Researcher: The binder covers one face of a helix near the target's N-terminus and an adjoining hydrophobic patch. The target is a helix-turn-helix transcriptional regulator from Alphaproteobacteria, and the binder is a nanobody, numbered sequentially rather than by an antibody scheme.

The target sequence is: MNPLDTRLVGQRLVALRDYHNLKQGEFADSVGIDRSSYSKIENGTKPLKAEMAYEIAEKWGVSMDFLYRGRLTELPKRLADMLMTNRTKGDL

The starting nanobody is: QLQLVESGGGLVQAGGSMRLSCAASGSIKYAIMGWHRQAPGKQRELVAAILGDETAYDDSVKGRFTISRDNTKNTVYLQMNSLKVEDTAVYYCARFNFRGGYFDYWGQGTQVTVSS

Structure prediction before any mutation:
Amino acid sequence: MNPLDTRLVGQRLVALRDYHNLKQGEFADSVGIDRSSYSKIENGTKPLKAEMAYEIAEKWGVSMDFLYRGRLTELPKRLADMLMTNRTKGDL
Amino acid sequence: QLQLVESGGGLVQAGGSMRLSCAASGSIKYAIMGWHRQAPGKQRELVAAILGDETAYDDSVKGRFTISRDNTKNTVYLQMNSLKVEDTAVYYCARFNFRGGYFDYWGQGTQVTVSS
Repeated sequence: MNPLDTRLVGQRLVALRDYHNLKQGEFADSVGIDRSSYSKIENGTKPLKAEMAYEIAEKWGVSMDFLYRGRLTELPKRLADMLMTNRTKGDL
Repeated sequence: QLQLVESGGGLVQAGGSMRLSCAASGSIKYAIMGWHRQAPGKQRELVAAILGDETAYDDSVKGRFTISRDNTKNTVYLQMNSLKVEDTAVYYCARFNFRGGYFDYWGQGTQVTVSS
């Protein structure tokens, strides 16, 4: 089992905030995370806590699975095809 | 608005290699970029994705395909080795849309045809 890679979590956070044209401090403020702590989380020296990931997911519309595991989409299961068809356009 | 242009496709014999390029009209440094393919009669499928130095691959191409990027040229590459007839498809480059949760800014695609 691979441990969570805090460096990769940081990269995904940079991608998310850059997509929204936010500076590091602005992003931290938007989700109620101390700027100093957020800086360390983003550069991979401090882990992203679950409650922080929840707030980011709620505010910015990403999944906690994207933040921690890098999953871009939910792959359709045969049983869930109708719901996934509404949410994905050819994603894996 | 970001525009993506794919190139490098063509005809190749099974077992051969080919390199695709995706030129972006703007910065892709912090973007999640993906190579997709669509075979005739099939849905478009994600083949490889890249964010920074993190890469992910569909199981069907692991060990054969390599996604990479050159941020100074705003270009994403797909190196395809050990090509199989099953790899025959139109290949598309796209950027992940965080608001919608899917890829957008699709280019026109580049045809890859693998002959046996």

Modeller: All structures and binding effects here are computed, not measured. Each variant is built on the incumbent, the best design so far, and compared with it.

Researcher: Glu54, in the binder's CDR2 loop, lies against target Leu8 and forms a salt bridge with Arg12. Does E54G weaken or strengthen the grip?

Modeller: It greatly weakens the predicted grip, leaving no reliable pose. Glycine removes both charge and packing surface, and either could matter.

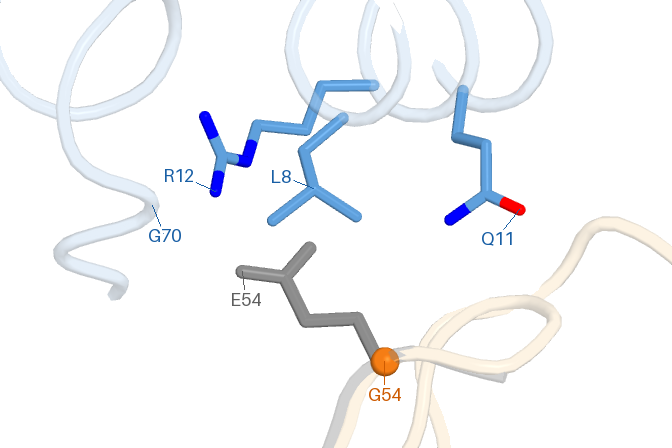
E54G overlaid on the incumbent's pose near target Leu8 and Arg12, with the old side chain gray, the new residue orange and target residues blue. Here and below, any dashes link polar atoms that lie close in one sampled model; the text follows the consensus of the predictions, so the two can differ.

Researcher: Phe98 in CDR3 nestles among target Ala15, Leu16, Tyr19, Val62 and Phe66. Does F98V together with E54G disrupt association?

Modeller: Yes, predicted association is severely disrupted, with no convincing placement. E54G does that alone, so this says little about valine.

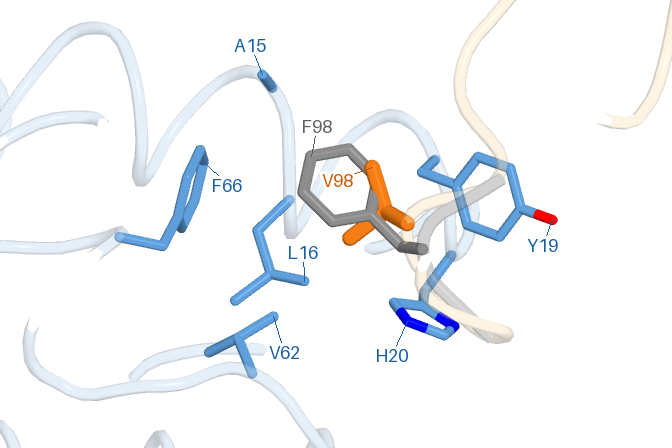
F98V overlaid on the incumbent's pose among target Leu16, Tyr19, Val62 and Phe66.

Researcher: Is F98T alone, in that same pocket, expected to enhance or reduce affinity?

Modeller: It is expected to reduce it sharply, and the pose becomes uncertain. Threonine is probably too small and polar for this hydrophobic pocket.

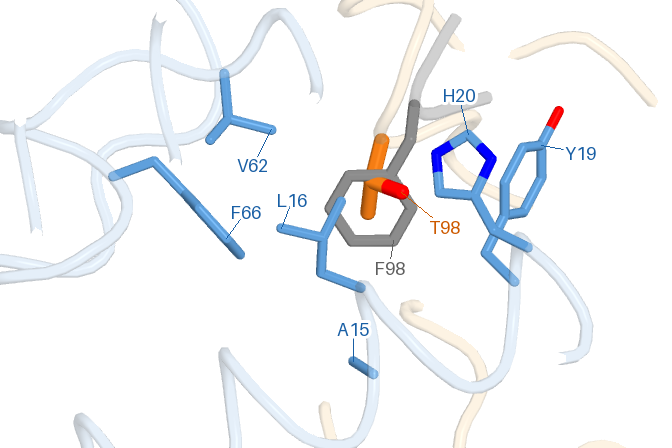
F98T overlaid on the incumbent's pose among target Ala15, Leu16, Tyr19 and Phe66.

Researcher: Ile32 in CDR1 touches target Phe66 and Leu72. Is binding impaired by I32L plus E54L, at the position facing target Arg12?

Modeller: Yes, predicted binding is badly impaired, with no dependable pose. Leucine at 54 cannot form the salt bridge, though the reshaped side chain at 32 may also contribute.

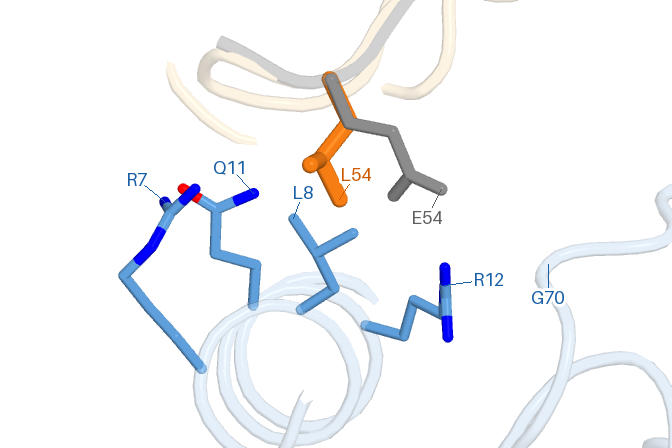
E54L overlaid on the incumbent's pose near target Leu8 and Arg12.

Researcher: Does F98V by itself, replacing the ring beside target Tyr19 and Phe66, loosen or tighten the grip?

Modeller: The modelled grip is far looser and the placement unreliable. Valine is hydrophobic too, so the pocket seems to need size and reach as well.

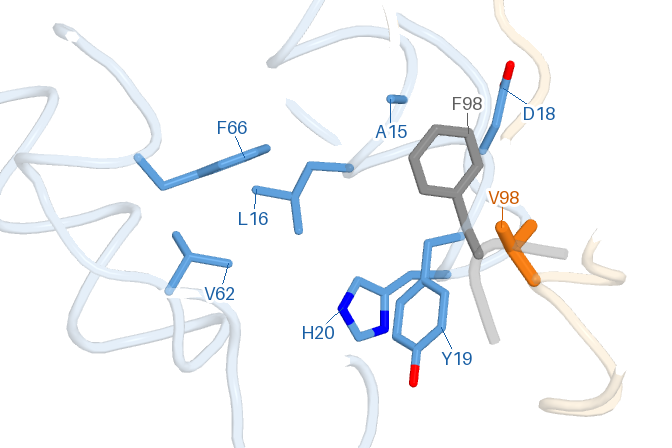
F98V with target Ala15, Leu16, Tyr19 and Phe66.

Researcher: In CDR3, Asn97 hydrogen-bonds to target Tyr19, while Arg99 rests against Tyr19 and His20. Do N97F and R99I disrupt association?

Modeller: Yes, severely in the prediction, and no clear pose emerges. Phenylalanine cannot supply asparagine's side-chain hydrogen bond and isoleucine lacks arginine's reach, but their effects cannot be separated.

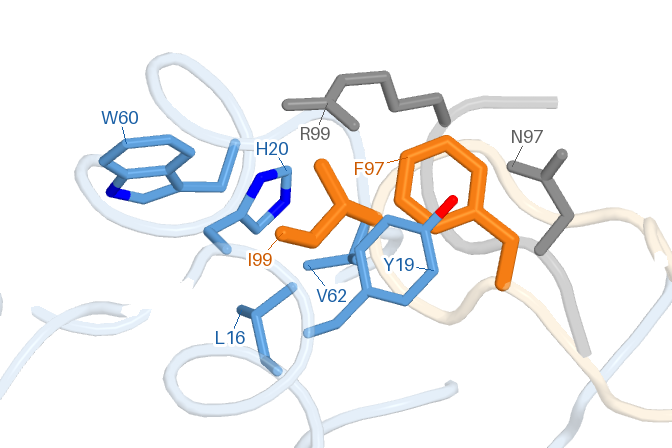
N97F and R99I overlaid on the incumbent's pose near target Tyr19, His20 and Trp60.

Researcher: Tyr30 in CDR1 lies against target Val14 and Asp18. Is Y30I, with F98M in the pocket, expected to raise or lower affinity?

Modeller: It is expected to lower it greatly, with no trustworthy pose. Removing both aromatic rings plausibly costs packing along the target helix.

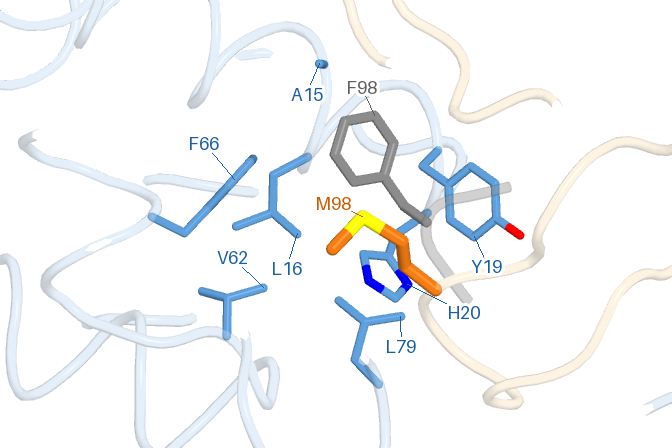
F98M with target Leu16, Tyr19, Val62 and Phe66.

Researcher: In short, what is the expected effect of I32W, at the contact with target Phe66 and Leu72?

Modeller: Much diminished binding is expected, and the binder's position is unresolved. The bulky indole probably crowds this spot.

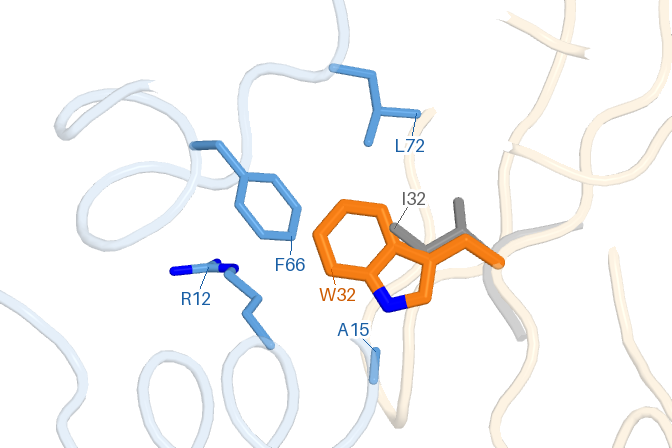
I32W overlaid on the incumbent's pose beside target Phe66 and Leu72.

Researcher: Arg95 in CDR3 only grazes target Tyr19, the hydrogen-bond partner of binder Asn97. Is binding impaired by R95L with N97W?

Modeller: Yes, predicted binding falls steeply, without a credible pose. Both variants with an aromatic at 97 fare poorly, hinting that a small polar residue suits it, though neither isolates that substitution.

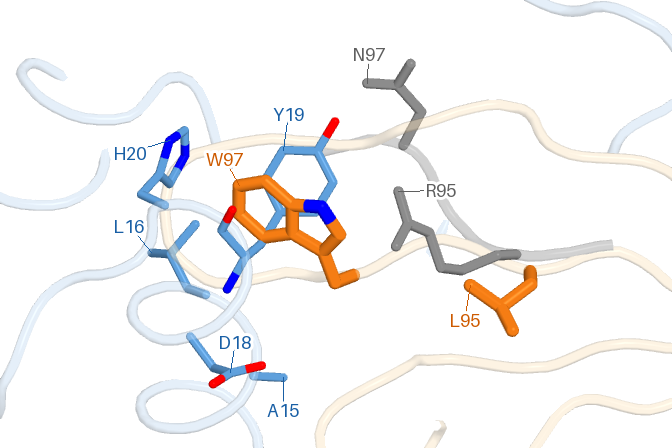
R95L and N97W overlaid on the incumbent's pose near target Asp18, Tyr19 and His20.

Researcher: Phe96 in CDR3 leans on target Leu72. Does F96H, with R95Y next door, weaken or strengthen the grip?

Modeller: It weakens the computed grip greatly and leaves the contacts uncertain. The more polar histidine may be a poor partner for leucine, or tyrosine may disturb the loop.

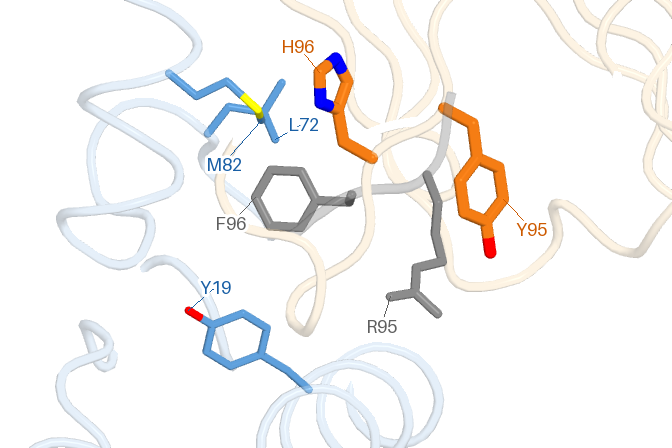
R95Y and F96H with target Tyr19 and Leu72.

Researcher: Do I32F, at the contact with target Phe66 and Leu72, and R99W, at the contact with target Tyr19 and His20, disrupt association?

Modeller: Yes, modelled association suffers heavily, with no settled arrangement. Either new ring could be too bulky for its site.

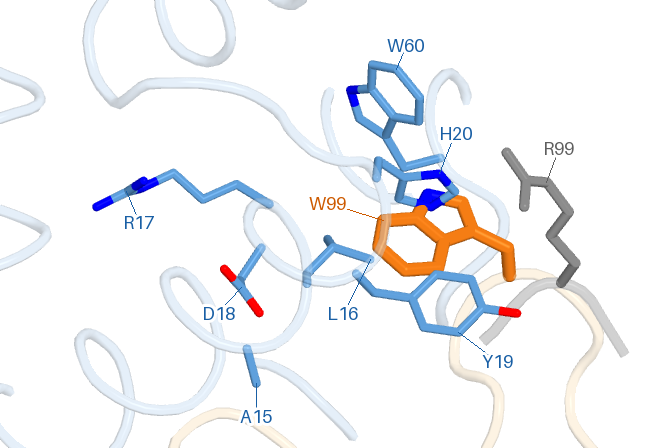
R99W overlaid on the incumbent's pose near target Tyr19, His20 and Trp60.

Researcher: Binder Ile32 and Phe98 both touch target Phe66. Is I32V with F98T expected to enhance or reduce affinity?

Modeller: A large reduction is expected, and the pose is doubtful. F98T alone is enough for that, so the valine's effect is hidden.

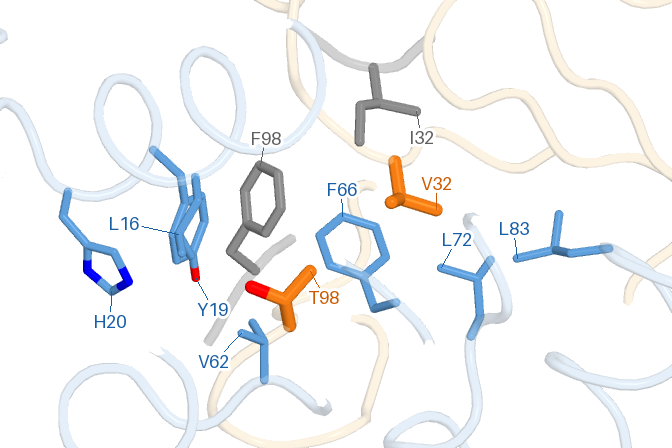
I32V and F98T with target Tyr19, Phe66 and Leu72.

Researcher: Briefly, what is the expected effect of F96Y, at the contact with target Leu72, combined with F98M in the pocket?

Modeller: Diminished binding is expected, though less drastically, and the starting design remains the incumbent. Binder Tyr96 keeps target Leu72, adds packing against Thr73 and hydrogen-bonds to its backbone. Binder Gly101 gains a backbone hydrogen bond with target Leu75. Met98 stays in the pocket but misses target Val62, so poorer filling may outweigh those gains.

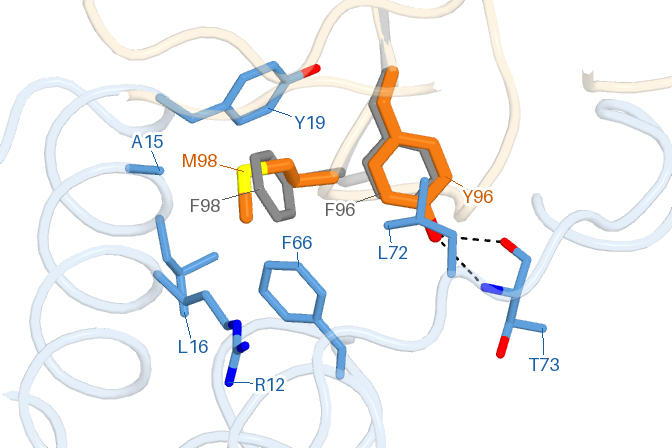
F96Y and F98M near target Tyr19, Phe66, Leu72 and Thr73, with the old binder laid onto the new pose.

Researcher: Ala56 in CDR2 has no consistent target contact, and Gly101 in CDR3 just brushes target Thr73. Is binding impaired by A56D with G101L?

Modeller: Not at all. Predicted binding is greatly enhanced, and this variant becomes the incumbent. The pose shifts, and binder Asp56 sits against target Arg71, Leu72 and Thr73, hydrogen-bonding to the backbone of Leu72 and Thr73 and to the Thr73 side chain. Binder Leu101 touches target Gly61.

Target Leu72 leaves binder Ile32, Phe96 and Phe103 and meets Ala49. Binder Ile32 now reaches target Leu75, and framework Leu46 reaches target Thr73. A carboxylate suits the exposed backbone NH groups at the start of a helix, so Asp56 plausibly anchors this arrangement, but the gain belongs to the two substitutions together.

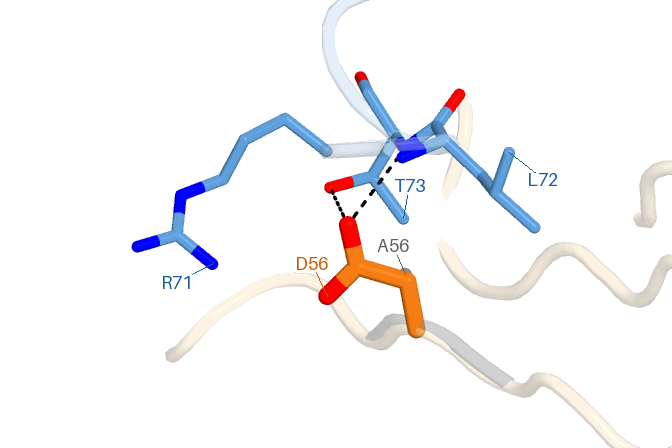
A56D beside target Arg71, Leu72 and Thr73, with the old binder laid onto the new pose.

Researcher: Binder Ile32 now touches target Phe66 and Leu75. Does I32V impair binding here?

Modeller: No, predicted binding improves, and I32V joins A56D and G101L in the incumbent. Val32 keeps target Leu75 and gives up Phe66. The contacts don't explain the gain, though a smaller side chain may fit the shifted pose more easily.

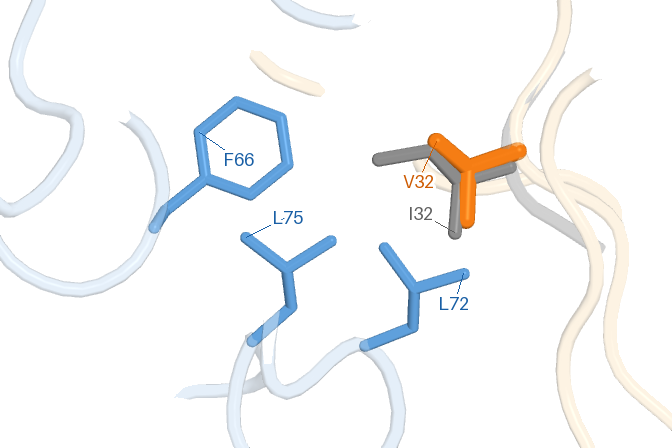
I32V with target Phe66, Leu72 and Leu75.

Researcher: Binder Phe96 now rests on target Leu75 and Pro76, and binder Arg99 still lies against target Tyr19 and His20. Do F96M and R99N weaken or strengthen the grip?

Modeller: They greatly weaken the predicted grip. Met96 only skims target Tyr19, and Asn99 hardly reaches Tyr19 or His20. Binder Arg95 and Asn97 lose their packing against target Tyr19, as does binder Asp56 against target Arg71. A new salt bridge from binder Asp58 to target Lys77 apparently cannot repay so much lost packing.

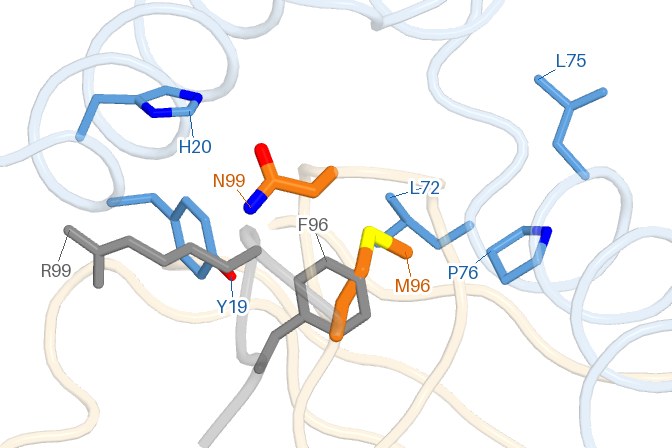
F96M and R99N with target Tyr19, His20, Leu75 and Pro76.

Researcher: Binder Asp56 hydrogen-bonds to target Leu72 and Thr73. Does D56L disrupt association?

Modeller: Yes, predicted association is severely disrupted, and no reliable pose remains. Leucine is similarly branched but its side chain accepts no hydrogen bonds, which supports an anchoring role for the carboxylate.

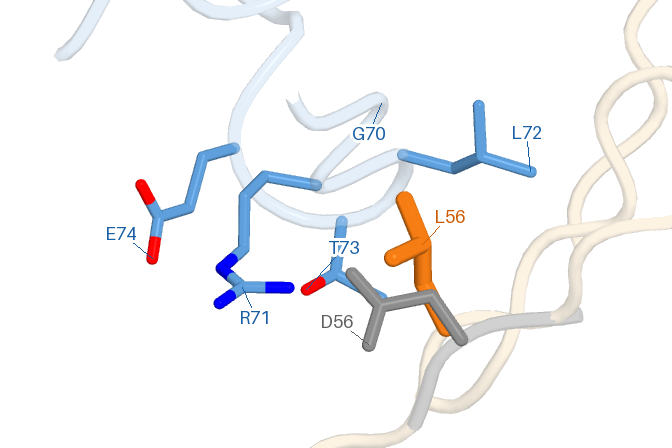
D56L overlaid on the incumbent's pose beside target Arg71, Leu72 and Thr73.

Researcher: Leu51 in CDR2 touches target Arg12, Ala15 and Leu72, and its backbone hydrogen-bonds to Gln11. Is L51F, with F96R at the contact with target Leu75 and Pro76, expected to enhance or reduce affinity?

Modeller: It is expected to reduce it sharply, with no convincing placement. Phenylalanine may crowd the helix, while arginine brings a charge to a nonpolar surface. Either could be responsible.

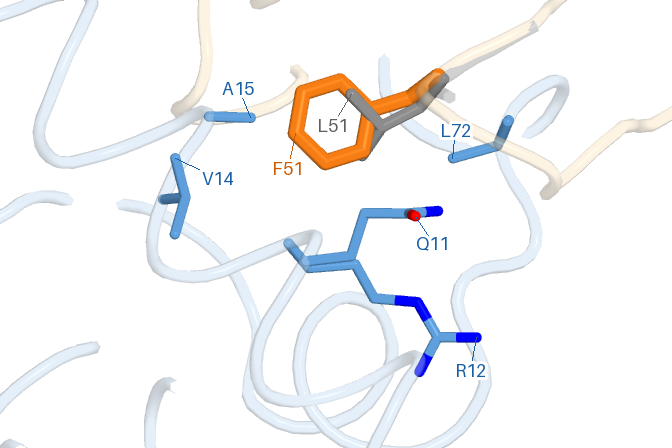
L51F overlaid on the incumbent's pose near target Gln11, Arg12, Ala15 and Leu72.

Researcher: Which design is best overall?

Modeller: The one carrying I32V, A56D and G101L, which has a confidently modelled interface and is predicted to bind far better than the start. In this design, Leu101 lies against target Lys77, and their backbones hydrogen-bond.

Its sequence is: QLQLVESGGGLVQAGGSMRLSCAASGSIKYAVMGWHRQAPGKQRELVAAILGDETDYDDSVKGRFTISRDNTKNTVYLQMNSLKVEDTAVYYCARFNFRGLYFDYWGQGTQVTVSS

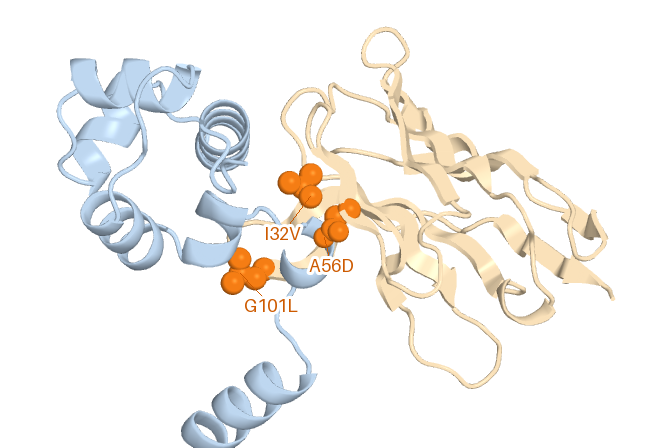
The whole final complex, with the target pale blue, the binder pale orange and the side chains that differ from the start as orange spheres.

Researcher: What does this target want from a binder?

Modeller: The predictions favor a phenylalanine at binder position 98, filling the pocket around target Leu16, Tyr19 and Phe66. They also favor two acidic side chains, Glu54 pairing with target Arg12 and Asp56 meeting the backbone of target Leu72 and Thr73. In the shifted pose, position 32 does better with a compact valine. Single substitutions support each of these.

Evidence from paired substitutions is less direct. It favors keeping binder Tyr30 and Leu51 against the helix, Phe96 on target Leu75 and Pro76, and Leu101 by target Lys77, with the binder's polar Arg95, Asn97 and Arg99 around target Tyr19. The predictions argue against shrinking 98, removing either carboxylate, putting a large ring at 32, or trading close packing for an extra polar contact.